A nanobody against a Burkholderiaceae carrier domain-containing protein

Target sequence: MTQHETLHADVAALVESVVLRLVRDDELLLETGLVDSVLAVEIVMGVEMQFGVRIPPTEIAEHLASVDALCAFIAANR

Starting nanobody: QVQLQESGGGLVQSGGSLRLSCAASRNISDFLAMGWYRQAPGNQRELVASISLRGLILYVDSVKGRFTISRDIAENTVYLQMNSLNPEDTAVYYCKGFLLEDGEIVDYWGKGTQVTVSS

Predicted structure:
């Protein structure tokens, strides 16, 4: 297992635990309404807790667009 | 003003149990999340367990199955039940809360409580 594959699995599991269903890595989370503002905060706090990375509130829409986008942000900021 | 006060630390033999409490000076349902962190000498402060506003719980792998985080909203208190303690759990344990203030996430820390596990 590469470190990249482990990160994607962990991030997907976090998002899935919040939205209570499986999601594809490229699935649009905010644009489709799957993740509303309440669930977005839950994901932001989960990212803080699990990875020690803080998503600035003004950047939530960019980084929570998909699991792929979230992974890219975490990898670049941890 | 936000104050977090930990209690329940102490000296315990290996295999023993302790229950930590974190009393908050405001409604704990106002926090985006709350959690327990610990710091052993020479180490950075690390997450132990957390609970989100909606009740999503996270544990670090080393404490899974031994520690339980919970909260009592009516008492404004977050708990950490620590079972099957071993010397590697020796640390100062801190309560942390996250609030949204003026568009920013702001951290609040308690003063810490010492947990010492003797072999």
């Amino acid at each position: 297992m590469t470190q990249h594959e482990t990160l994607h699995a962990d991030v997907a599991a976090l998002v899935e635990s919040v939205v209570l269903r499986l999601v594809r890595d490229d699935e649009l989370l905010l644009e489709t309404g799957l993740v509303d503002s309440v669930l977005a905060v839950e994901i932001v706090m989960g990212v803080e807790m699990q990875f020690g990375v803080r998503i600035p509130p003004t950047e939530i829409a960019e980084h929570l667009a998909s699991v792929d986008a979230l992974c890219a942000f975490i990898a670049a900021n941890r | 003003q936000v104050q977090l006060q930990e209690s329940g630390g102490g000296l315990v033999q290996s295999g023993g149990s302790l229950r930590l409490s974190c009393a908050a000076s405001r409604n704990i349902s106002d926090f985006l999340a709350m959690g327990w962190y610990r710091q052993a000498p020479g180490n950075q402060r690390e997450l132990v367990a957390s609970i989100s506003l909606r009740g999503l719980i996270l544990y670090v792998d080393s404490v899974k199955g031994r520690f339980t985080i919970s909260r009592d909203i009516a008492e404004n208190t977050v708990y950490l039940q620590m079972n099957s303690l071993n010397p590697e759990d020796t640390a100062v344990y801190y309560c942390k809360g996250f609030l949204l203030e003026d568009g920013e996430i702001v951290d609040y820390w308690g003063k810490g409580t010492q947990v010492t596990v003797s072999s």

The site on the carrier protein is mostly helical, with hydrophobic V38, V41, M45 and M49 lying among acidic E42 and E48, and R54 on a loop. Numbering is sequential along each chain, not by an antibody scheme, and both chains have an R54. All structures and outcomes here are computed rather than measured.

Step 1 is I105W in CDR3, where the isoleucine touches target R54 and makes a backbone hydrogen bond to it. The variant ranks far worse. Tryptophan reaches target V44, P57 and I60, but binder R54 loses its backbone bond to target E42, suggesting that the bulk disturbs contacts elsewhere.

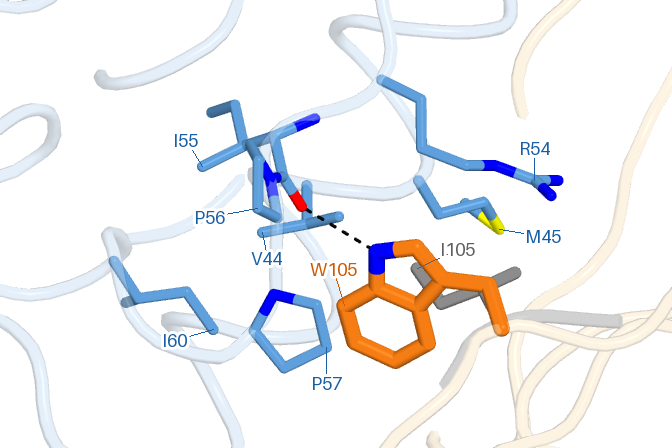
I105W near target V44, R54, P57 and I60, with the old side chain gray, the new one orange and target residues blue. The close-ups each come from a single predicted structure, whose polar contacts are dashed; the text follows the consensus of the predictions, so the two can differ.

Step 2 pairs S52V with F98L. In CDR2, S52 hydrogen-bonds to target E42; in CDR3, F98 rests on target M45, E48 and M49. Predicted binding is much weaker. Valine meets target M45 but lacks the bonding hydroxyl, while leucine loses M45. Either could be responsible.

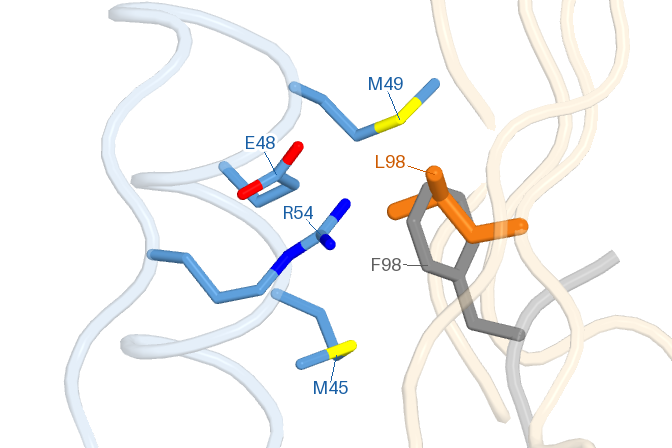
F98L beside target M45, E48 and M49.

Step 3 tries S52Y and L53R, replacing the serine bonded to target E42 and a leucine that grazes it. The modelled interface deteriorates sharply. Tyrosine bonds to the backbone of target E42 and G46, and arginine finds no steady partner. Packing on target V38, L39 and V41 is lost, perhaps to accommodate the ring.

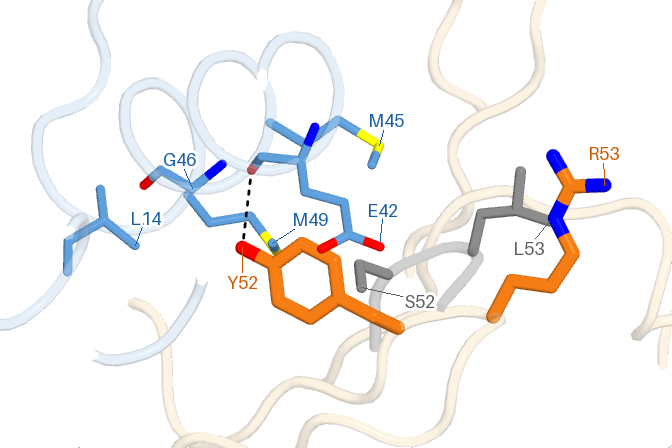
S52Y and L53R near target E42, M45 and G46.

Step 4 makes L58I, at a CDR2 residue lying against target M49. It ranks better and becomes the baseline. Isoleucine contacts target G46, possibly fitting the space beside the glycine, though the contacts offer no clear explanation.

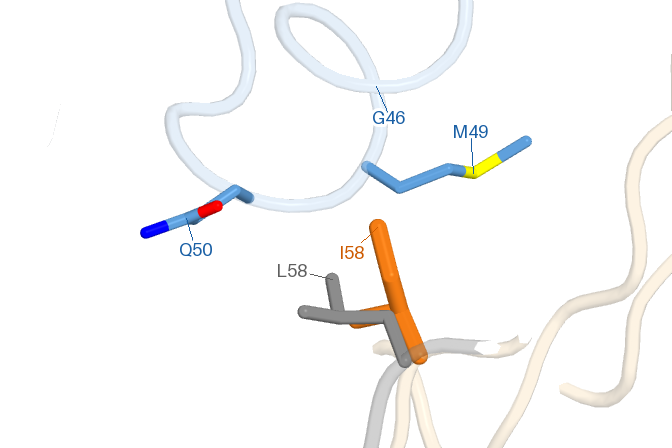
L58I with target G46, M49 and Q50.

Step 5 combines L53A and F98L. The leucine skims target E42, and the phenylalanine covers target M45, E48 and M49. The pair underperforms badly in silico. Alanine has no steady contact, and position 98 again loses target M45, a plausible cost of removing the ring.

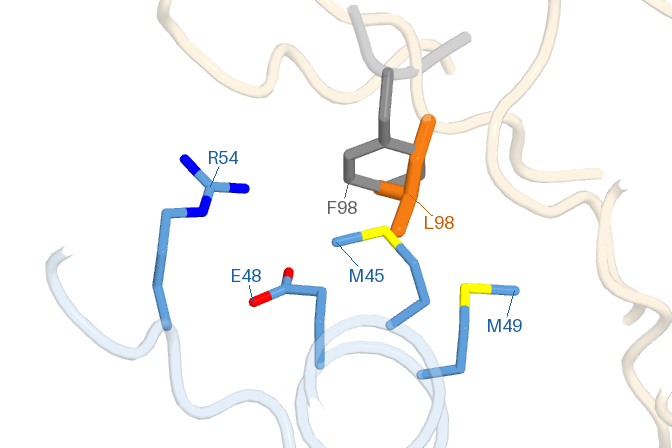
F98L against target M45, E48 and M49.

Step 6 introduces A33K and L56I. In CDR1, A33 sits on target M45; in CDR2, L56 brushes target L14, S17, V18 and E42. The design ranks far worse, with no reliable pose. A long, charged lysine may not fit against the methionine, but its effect is not isolated.

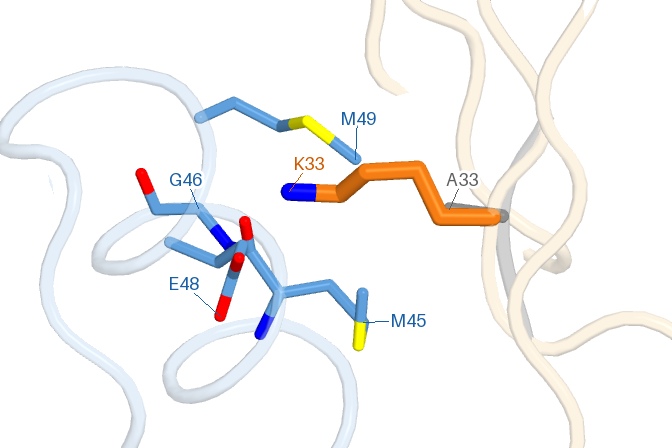
A33K laid onto the earlier pose, near target M45 and M49.

Step 7 is L53Y with F98R, altering the light touch on target E42 and the ring over target M45, E48 and M49. This is a much poorer predicted binder, and its placement is uncertain. Burying a charge among methionines is one possible cause.

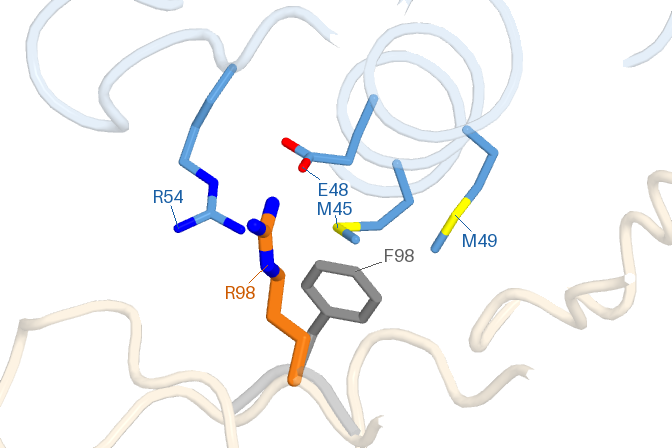
F98R overlaid on the earlier pose, beside target M45, E48 and M49.

Step 8 makes R54P in CDR2, where the arginine contacts target V38 and E42 and bonds to E42 through its backbone. Predicted binding is far weaker, and no dependable pose emerges. Proline has no amide hydrogen to donate and may also distort the loop.

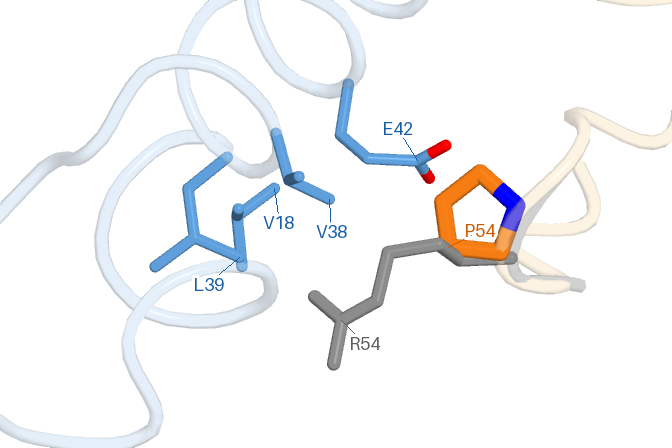
R54P placed on the earlier pose, near target V38, L39 and E42.

Step 9 pairs L32M with D107S. In CDR1, L32 touches target V41 and M45; in CDR3, D107 forms a salt bridge with target R54. The variant ranks about the same, so the baseline stays. The pose shifts: methionine meets target S37, V38 and V41, and serine only grazes target P57. A new hydrogen bond from framework Y37 to target E48 may help offset the lost bridge.

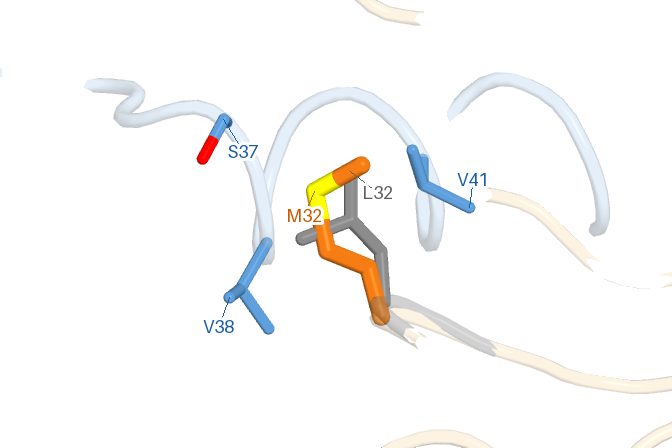
L32M by target S37, V38 and V41, with the old binder laid onto the new pose.

Step 10 tries S52R and I105L, at residues hydrogen-bonded to target E42 and R54 respectively. It underperforms heavily in silico and cannot be placed reliably. Arginine may be too large for position 52, despite the nearby acid.

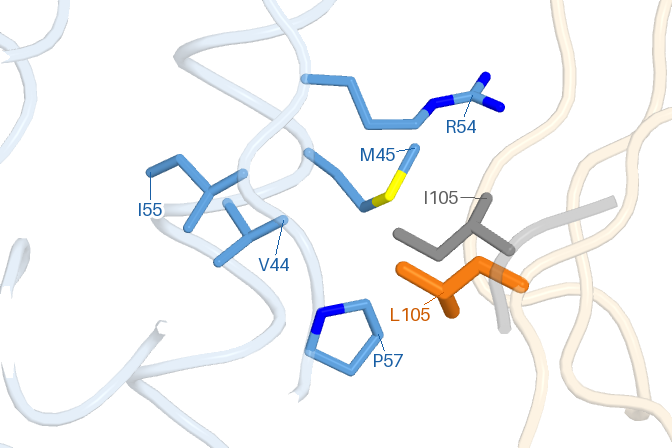
I105L laid onto the earlier pose, near target V44, R54 and P57.

Step 11 joins F98L and I105L, whose original side chains lie on target M45, E48 and M49 and on target R54 respectively. It ranks worse. In a shifted pose both leucines meet target V41, while binder L32 and A33 leave target M45. The new packing apparently fails to repay the old.

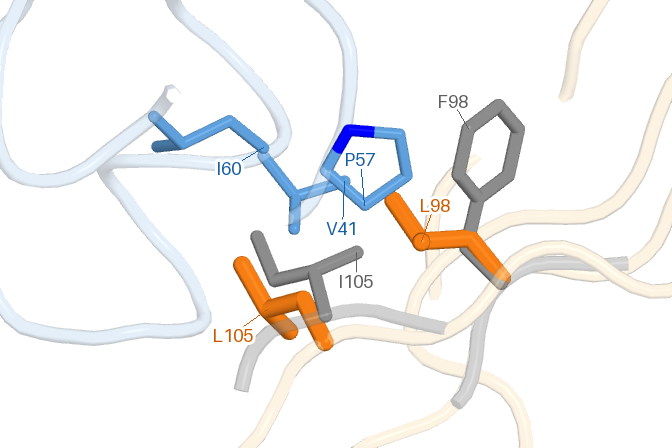
I105L and F98L by target V41, P57 and I60, with the old binder on the new pose.

Step 12 changes only the serine bonded to target E42, with S52K. Predicted binding is much weaker, with no trustworthy pose. Together with the valine, tyrosine and arginine variants, this suggests that a small hydrogen-bonding group matters more here than complementary charge.

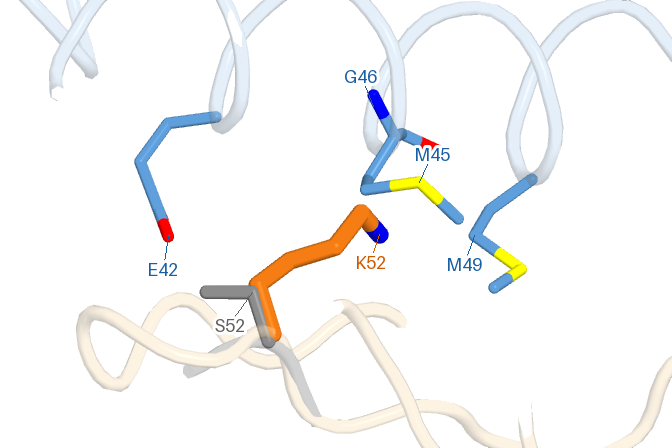
S52K overlaid on the earlier pose, beside target E42 and M45.

Step 13 is L56Y, at the leucine loosely touching target L14, S17, V18 and E42. The result is a poorer predicted binder. Tyrosine packs against target L14 and S17 and hydrogen-bonds to S17, gains that leave the decline unexplained.

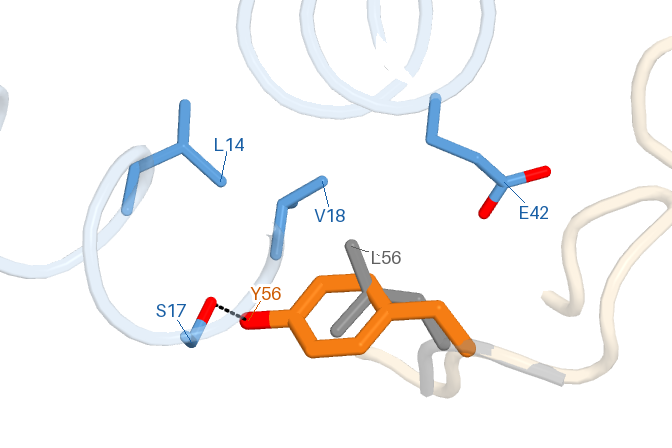
L56Y with target L14, S17, V18 and E42.

Step 14 combines M34V in CDR1 and D102G in CDR3, neither position having steady target contact. The design outperforms the baseline in silico, and both changes carry forward alongside L58I. The new residues also lack steady contacts, but binder R54 regains packing on target L39, lost in step 4. An indirect effect on loop shape or charge is possible, from either change.

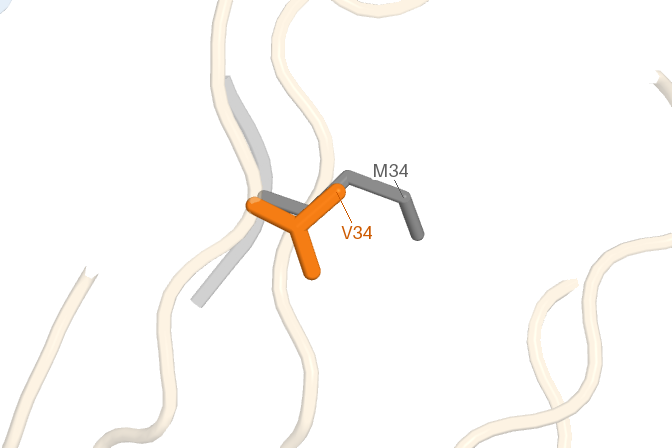
M34V, with no target residue close enough to draw.

Step 15 makes L56F and D107G, replacing the leucine near target L14 and S17 and the aspartate paired with target R54. It ranks far worse and gives no reliable pose. Glycine cannot form the salt bridge, and an aromatic ring at 56 may again be unfavorable.

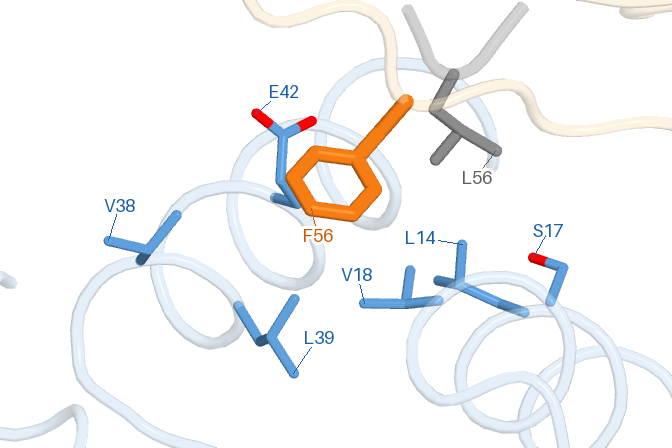
L56F near target L14, S17, V18 and E42.

Step 16 tests F98M alone, replacing the ring on target M45, E48 and M49. The modelled interface deteriorates. The pose moves, and methionine packs only against target V41. As with leucine, a hydrophobic chain seems an incomplete substitute for the flat aromatic face.

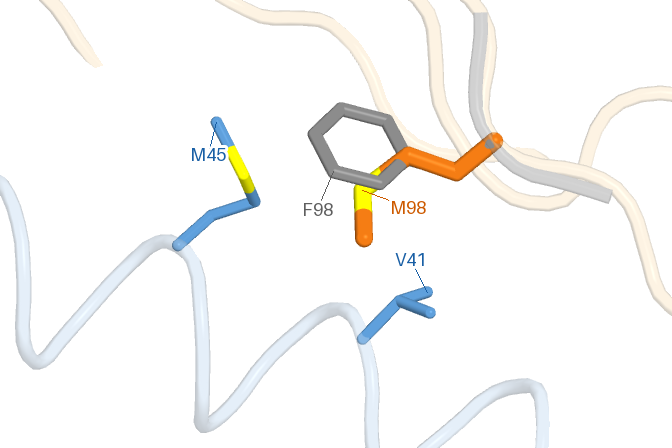
F98M by target V41 and M45, with the old binder on the new pose.

Step 17 pairs the reversion I58L with D107E. The isoleucine now contacts target G46 and M49, and the aspartate bridges to target R54. Predicted binding is stronger, and this becomes the baseline. In a shifted pose, glutamate keeps the bridge and adds target P57, while L58 makes only glancing contact. Binder L32 moves onto target S37 and V38, and binder Y37 bonds to target E48. The longer acid may preserve the bridge through the shift, although the two changes are not separated.

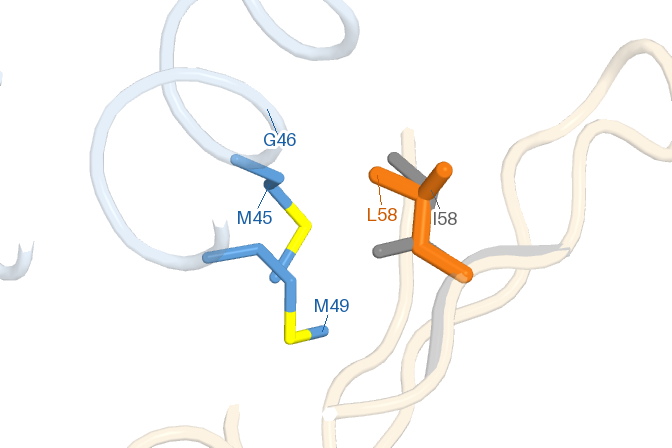
I58L by target M45, G46 and M49, with the old binder on the new pose.

Step 18 tries R54H and Y59I. Binder R54 now touches target V38 and L39, bonds to the backbone of target V18 and forms a salt bridge with target E42; Y59 skims target M49. Predicted binding is essentially unchanged, and the baseline stays. Histidine retains only V38, and isoleucine still skims M49. New packing of binder Y37 and L58 on target M45 may compensate.

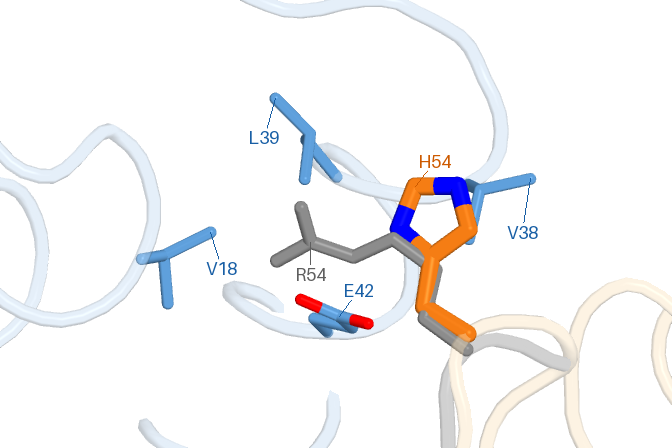
R54H with target V18, V38, L39 and E42.

The best design comes from step 17. It carries M34V, D102G and D107E, ranks far better than the start, and has a confidently predicted interface.

Final sequence: QVQLQESGGGLVQSGGSLRLSCAASRNISDFLAVGWYRQAPGNQRELVASISLRGLILYVDSVKGRFTISRDIAENTVYLQMNSLNPEDTAVYYCKGFLLEGGEIVEYWGKGTQVTVSS

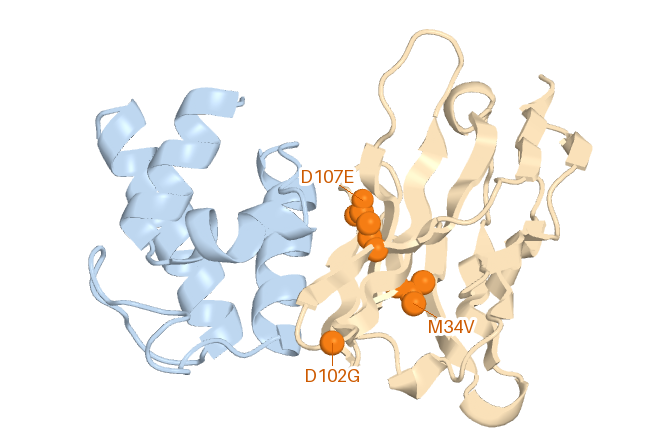
The final complex, with the target pale blue, the binder pale orange and side chains that differ from the start as orange spheres.

The predictions favor hydrophobic cover for the target's helical face. Binder F98, best left as phenylalanine, lies on target V41 and M45. Binder L32 and I105 also meet V41, while framework L47 and V60 cover target M49. Polar partners complete the interface: a small serine at 52 for target E42, tyrosine at 37 for target E48, and an acid at 107, glutamate in the best design, for target R54. Binder R54 also pairs with E42, though histidine there and serine at 107 are each tolerated alongside a second change.

The predictions disfavor larger residues at 52, proline at 54, tryptophan at 105, aromatics at 56 and, on evidence from paired changes only, positive charge at 33 or 98. Extra contacts alone do not ensure a better rank, and positions with no steady target contact are also worth varying.